# Design review: a helical minibinder against Ral-B

The target is human Ral-B, a small GTPase of the Ras family.

Target sequence: MAANKSKGQSSLALHKVIMVGSGGVGKSALTLQFMYDEFVEDYEPTKADSYRKKVVLDGEEVQIDILDTAGQEDYAAIRDNYFRSGEGFLLVFSITEHESFTATAEFREQILRVKAEEDKIPLLVVGNKSDLEERRQVPVEEARSKAEEWGVQYVETSAKTRANVDKVFFDLMREIRTKKMSENKDKNGKKSSKNKKSFKERC

Starting design, 74 residues: PLTEKEIKLLKEIKDHFKGVKELMKYIKEVIKEAKNGNLTKKETEKKIKQIDDFAKWKARMAKDLIEELKELLQ

In silico complex, binder last:
Amino acid sequence: MAANKSKGQSSLALHKVIMVGSGGVGKSALTLQFMYDEFVEDYEPTKADSYRKKVVLDGEEVQIDILDTAGQEDYAAIRDNYFRSGEGFLLVFSITEHESFTATAEFREQILRVKAEEDKIPLLVVGNKSDLEERRQVPVEEARSKAEEWGVQYVETSAKTRANVDKVFFDLMREIRTKKMSENKDKNGKKSSKNKKSFKERC
Amino acid sequence: PLTEKEIKLLKEIKDHFKGVKELMKYIKEVIKEAKNGNLTKKETEKKIKQIDDFAKWKARMAKDLIEELKELLQ
Repeated sequence: MAANKSKGQSSLALHKVIMVGSGGVGKSALTLQFMYDEFVEDYEPTKADSYRKKVVLDGEEVQIDILDTAGQEDYAAIRDNYFRSGEGFLLVFSITEHESFTATAEFREQILRVKAEEDKIPLLVVGNKSDLEERRQVPVEEARSKAEEWGVQYVETSAKTRANVDKVFFDLMREIRTKKMSENKDKNGKKSSKNKKSFKERC
Repeated sequence: PLTEKEIKLLKEIKDHFKGVKELMKYIKEVIKEAKNGNLTKKETEKKIKQIDDFAKWKARMAKDLIEELKELLQ
């Protein structure tokens, strides 16, 4: 196993993740738990900010860049520029707040508009605050059904207990990686397809 | 012919400057609204904070692009 000590951060694969969701759903708490293994209760971000970390994704050292948006930008072009920078999205709601769940549809529509020219956008729907089951307002099957309608994974998390926190970030990075590999194969395949077409004609 | 890394970097640079252009347009609109008396003090402060946050984020992106360029040119 090769040690990758002194390579610059820019030499590793970088996966750009955007945290999206209403205020109060725990986007920042999820981010901080993943980044620092700390639960920061009642954290409310006052600004959009990004976090970067080296991680091992299925045996490969990569970087993840997590943009934690405030989610209440007044000017659509700025919000759209944040979204345009992302390669994958964690669309977060709180299982204790049904309004935060219904808001996910609007956030998804915004992402789809910005990414309209791209095939299948890496995206997971995340039901946060699973440690507060007694306060649940969003039935699991309701959220699962909506995610299935959208063709995306649904996962419940708790920033407090750390339940599934790594899972959502790593599964999203796997979707981003798969899309990047598919795009590279398509370009090579189109070149090879031209060659194979020419081979067929020669035969 | 440009390599796949070179094409990717040029696209990222293009997207970065598109965002800067959008920020400049927003700043112009905020100035116009203020001149017309259409903003309260509180509204103005909120918009300045949004501009500041976005500008700082674009500065961090520029640093990343510079690092990518340095790696490409070695």

The starting design lays two helices against Ral-B. On helix 2, F54 and W57 cover a largely hydrophobic patch formed by target L67, I78, N81, Y82 and S85. On either side, binder K46 forms a salt bridge with target D74, and binder D64 with target R52. Helix 1 sets E22 against target A77 and N81, and Y26 against target Y75 and I78.

Every structure here is predicted, and all binding outcomes are inferred from those predictions, with nothing measured.

## The central patch and its polar rim

Round 1 combines E22D, Q50I and W57F, and predicted binding is greatly reduced. Before the change, binder E22 hydrogen-bonds to target N81, binder Q50 grazes the target loop from Q72 to Y75, and binder W57 rests on the central patch. The variant cannot be placed reliably, so its contacts cannot show which substitution is responsible. The starting design remains the incumbent.

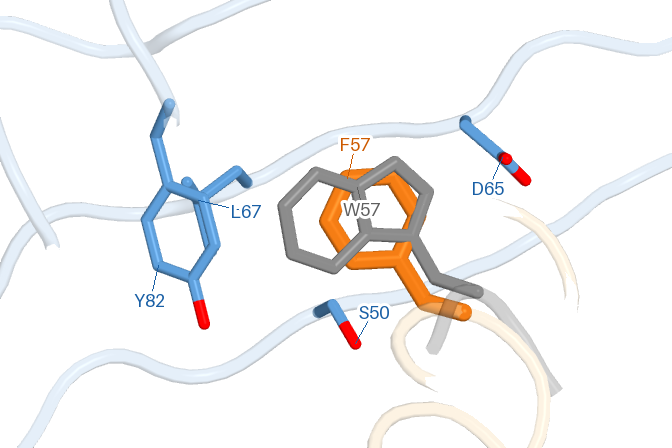
W57F near target S50, D65, L67 and Y82, with the old binder overlaid on the new pose, the old side chain gray, the new one orange and target residues blue. Only one of the repeated predictions is pictured each time, with dashes for its possible hydrogen bonds; only those that persist from model to model count as bonds in the text.

Round 2 tries T3S, E22D and K58L, leaving predicted binding essentially unchanged. Binder position 3 makes no lasting contact in either form. The shorter D22 still reaches target A77 and N81, suggesting that aspartate can do the job of glutamate here. Binder L58 cannot replace the lysine's hydrogen bond to target N81, while elsewhere binder E12 gains a salt bridge to target K16 and binder D64 loses its bridge to target R52. Nothing is carried forward.

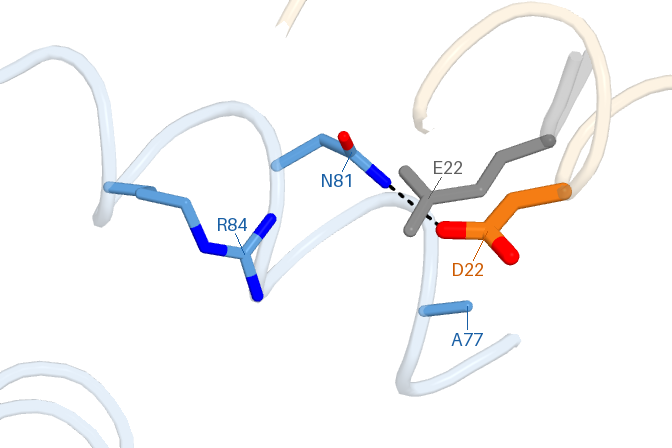
E22D beside target A77, N81 and R84.

Round 3, with M24G and K46R, yields a better predicted binder. Binder position 24 stays out of contact, and R46 preserves the salt bridge to target D74. Arginine's broad guanidinium group may suit that carboxylate better, although neither substitution is tested alone. Binder E22 also switches its hydrogen bond from target N81 to Y75. Both substitutions enter the incumbent.

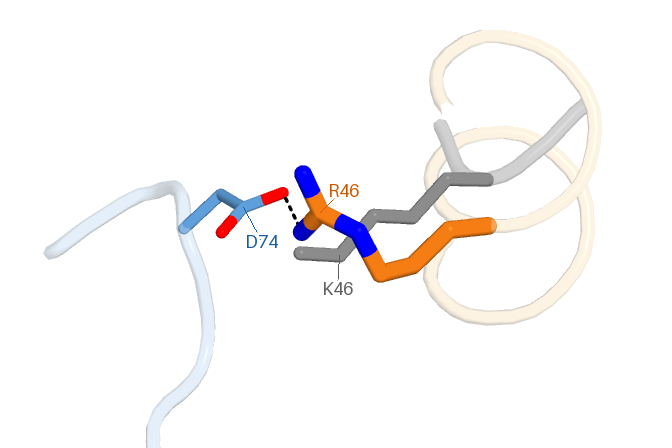
K46R beside target D74.

Round 4 introduces E22D, W57F and M61Q, and the modelled interaction gets stronger. Binder D22 stays against target A77 but loses the hydrogen bond to target Y75. The smaller ring of F57 keeps target L67 and Y82 while giving up N81 and S85, and binder Q61 only brushes target S85, as the methionine does. All three are kept.

The contacts do not explain the gain. E22D and W57F also appear in round 1, so their effect seems to depend on the accompanying sequence.

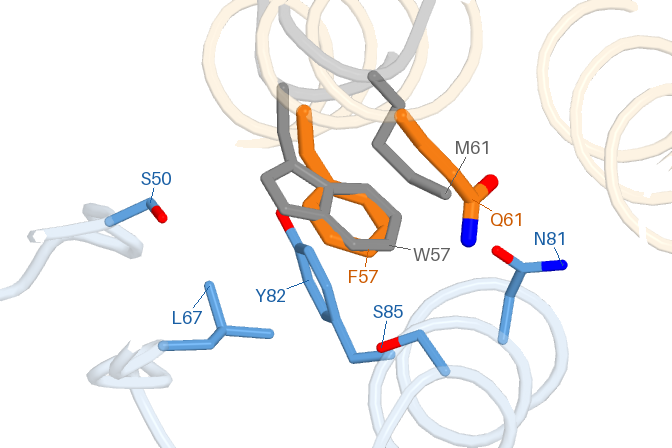
W57F and M61Q with target S50, L67, N81, Y82 and S85.

## The acidic loop and the target's tail

In round 5, L9F, K49Q and Q50I make no appreciable difference to predicted binding. Binder position 9 is off the interface, and Q49 leans on target K47 just as the lysine does. Binder Q50 lies against target E73 and D74 and hydrogen-bonds to the D74 backbone, whereas nonpolar I50 simply touches target Q72. The salt bridges from binder R46 and K47 to target D74 also disappear, perhaps offset by a new backbone hydrogen bond from binder Y26 to target Y75. The incumbent stands.

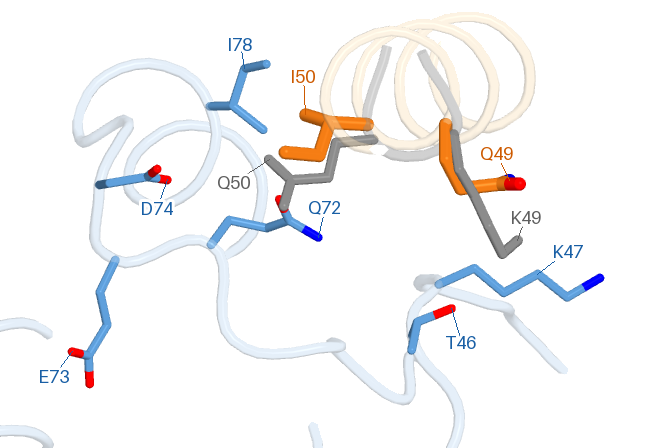
Q50I and K49Q with target T46, K47, Q72, E73, D74 and I78.

Round 6 tests I7R and K18R, and the modelled interaction is about as strong as before. Unlike the isoleucine, binder R7 reaches the target's C-terminal tail, hydrogen-bonding to the backbone of K196 and S198. That tail is probably flexible, which may limit the value of such bonds. Binder position 18 has no steady partner either way, and binder D53 loses a hydrogen bond to the backbone of target A48. Neither substitution is retained.

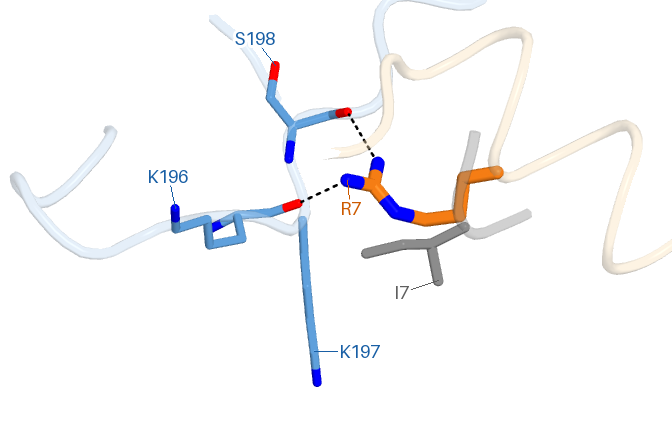
I7R beside target K196, K197 and S198.

## The aromatic contacts

Round 7 pairs F54Q with F57I and gives a far poorer predicted binder. In the incumbent, F54 sits on target I78, N81 and Y82, and F57 on target L67 and Y82. The variant has no dependable placement. Exchanging both rings for a polar amide and a branched aliphatic side chain plausibly leaves the hydrophobic patch poorly covered. The pair is dropped.

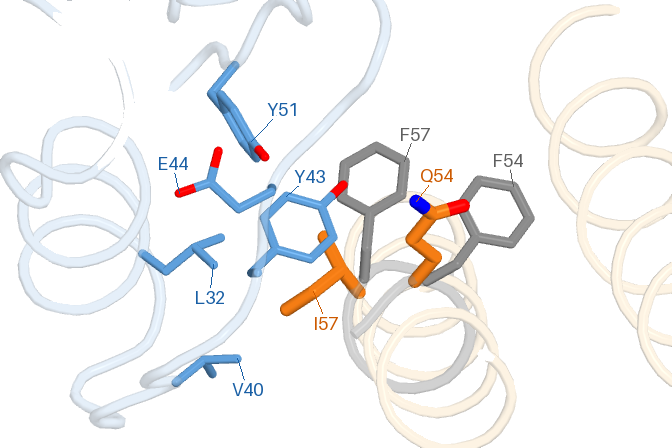
F54Q and F57I, with the old binder overlaid on the new pose, near target L32, V40, Y43, E44 and Y51.

Round 8 brings Y26M, F57I and E68Y, and predicted binding is sharply reduced. Binder M26 still meets target Y75 and I78, and binder position 68 remains uninvolved. Binder I57 keeps target L67 and Y82 and adds A48 and D49, but binder D22 leaves target A77 and binder K47 loses its bridge to target D74. Flat rings may fit these surfaces better than aliphatic groups touching the same residues, though the effects at 26 and 57 cannot be separated. The incumbent is unchanged.

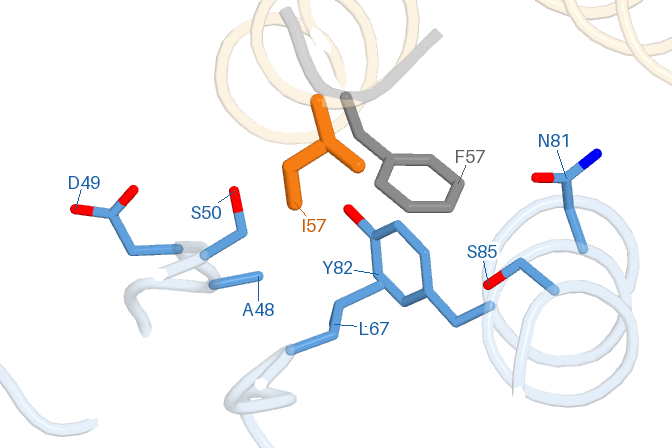
F57I among target A48, D49, S50, L67, N81, Y82 and S85.

## Helix 1 and the basic residues facing it

With K18R and L72I, round 9 leaves predicted binding about level. Binder position 18, previously without a steady contact, now brings its positive charge near target R84, while binder position 72 stays clear of the target. New salt bridges from binder D52 and D53 to target K47 come with possible repulsion from binder K56. Neither substitution is adopted.

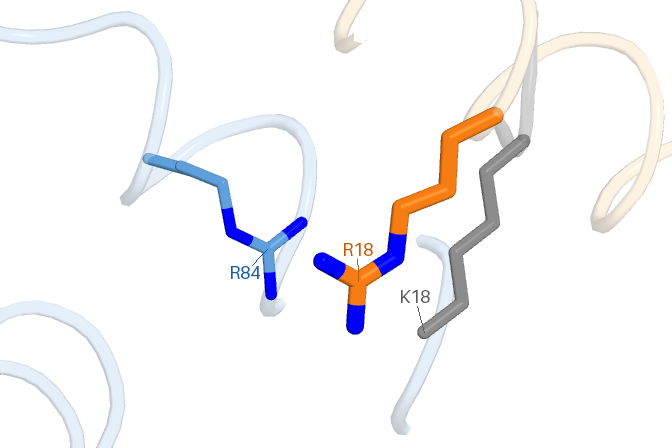
K18R beside target R84.

Round 10 makes E4P, K18R and K58L, and the result is expected to be a stronger binder. Binder P4 still touches target K187 but lacks the glutamate's salt bridge; proline is often well tolerated at the start of a helix. Binder R18 now lies against target R84, and arginines can stack despite their like charges. Binder L58 gives up the hydrogen bond to target N81, while binder D22 gains one to it.

K18R and K58L each appear in earlier neutral rounds, so the gain may come from the proline or from the combination. All three join the incumbent.

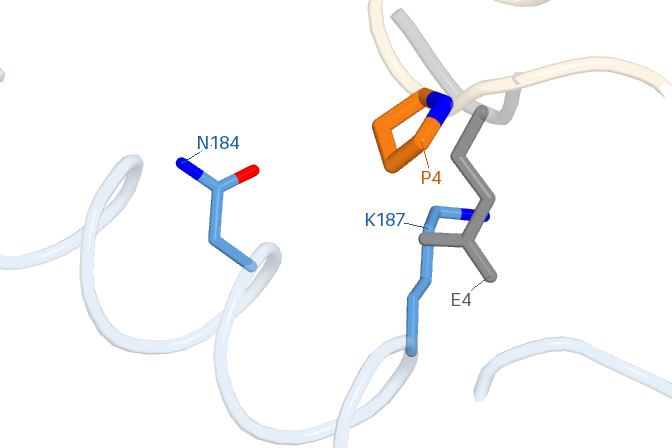
E4P, with the old binder overlaid on the new pose, near target N184 and K187.

## The binding face across both helices

Round 11 applies E12W, G19Y and F57R, and the modelled interaction gets much weaker. In the incumbent, E12 pairs with target K16, the G19 backbone hydrogen-bonds to target N81, and F57 covers target L67, Y82 and S85. The variant docks differently: W12 and Y19 lie along target D42 to T46, and R57 forms a salt bridge with target D49. Bulk at a close-fitting glycine and charge on a hydrophobic patch could each disfavor the original pose. None is kept.

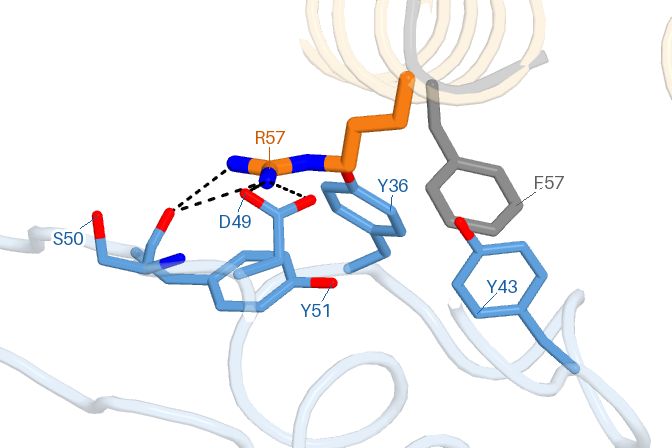
F57R, with the old binder overlaid on the new pose, near target Y36, Y43, D49, S50 and Y51.

Round 12, with G24I, K32N and Q50A, produces a comparable predicted binder. Binder positions 24 and 32 stay off the interface. Binder A50 loses the glutamine's hydrogen bonds to the backbone of target Q72 and D74, and binder K47 loses its bridge to target D74. As in round 5, these loop contacts appear dispensable, perhaps because water competes for them. The incumbent stays.

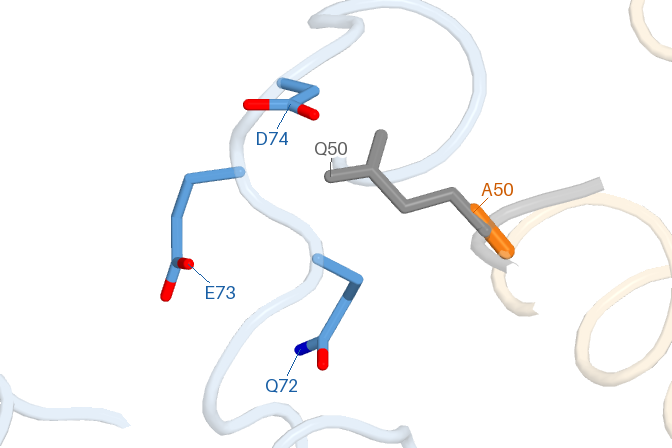
Q50A beside target Q72, E73 and D74.

In round 13, P4W, K47N and F57L reduce predicted binding. Binder W4 touches target N184 as well as K187, while neutral N47 only grazes target D74, the lysine's salt-bridge partner. Binder L57 holds target Y82 but no longer reaches L67 or S85. Thinner coverage of the patch is a plausible cause, since the same salt bridge is lost in neutral rounds, but it is not isolated. The variant is set aside.

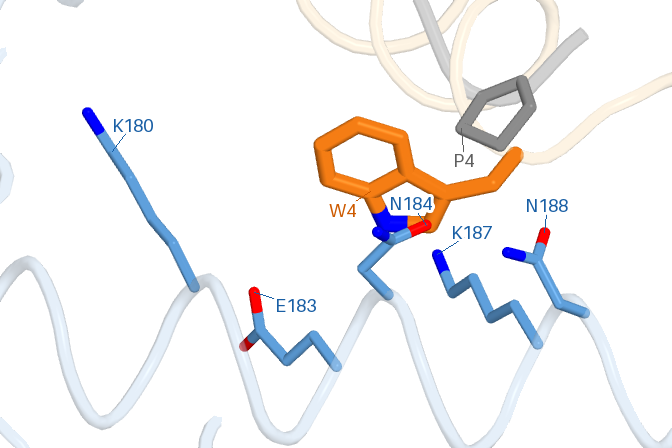
P4W with target K180, E183, N184, K187 and N188.

Round 14 restores starting residues through R18K, R46K and F57W, and the variant is expected to be a much weaker binder. Binder K18 scarcely reaches target R84, and binder K46 loses the arginine's bridge to target D74. Binder W57 covers the same residues as F57 and adds a hydrogen bond to target N81, but binder D22, Q50 and F54 lose hydrogen bonds. The larger ring may shift the helices, though any of the reversions could contribute. None is carried forward.

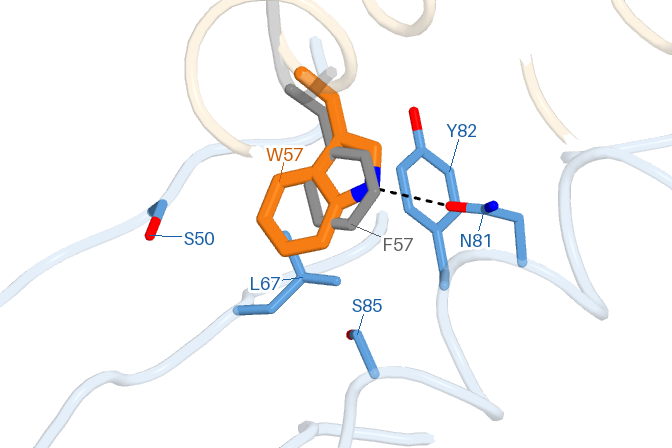
F57W among target S50, L67, N81, Y82 and S85.

## The whole interface

The best design overall comes from round 10. It carries E4P, K18R, E22D, M24G, K46R, W57F, K58L and M61Q, has a confidently modelled interface, and is a far better predicted binder than the starting design.

Final sequence: PLTPKEIKLLKEIKDHFRGVKDLGKYIKEVIKEAKNGNLTKKETERKIKQIDDFAKFLARQAKDLIEELKELLQ

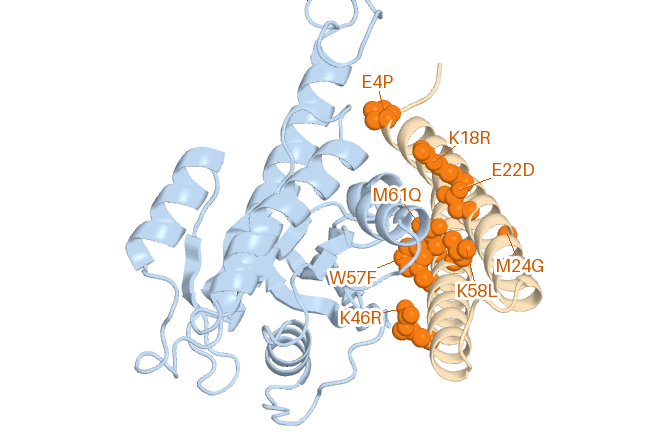
The whole final complex, with the target pale blue, the binder pale orange and side chains that differ from the start as orange spheres.

The predictions favor an aromatic center: binder F54 on target I78, N81 and Y82, binder F57 on target L67, Y82 and S85, and binder Y26 on target Y75 and I78. Tryptophan can occupy position 57, but the leading designs have phenylalanine. Every variant with isoleucine, leucine or arginine there is a poorer predicted binder, as are those lacking the ring at 26 or 54, although each carries other substitutions too.

Around that center, the favored design places G19 and D22 by target N81, R18 against target R84, and R46 by target D74. Its acidic E12 and D64 pair with target K16 and R52. Binder position 50 tolerates nonpolar replacements, and extra bonds to the target's far tail bring no evident predicted gain. The predictions therefore favor keeping the rings and both arginines, while avoiding aliphatic or charged residues at 57 and, more tentatively, a polar residue at 54 or bulk at 19.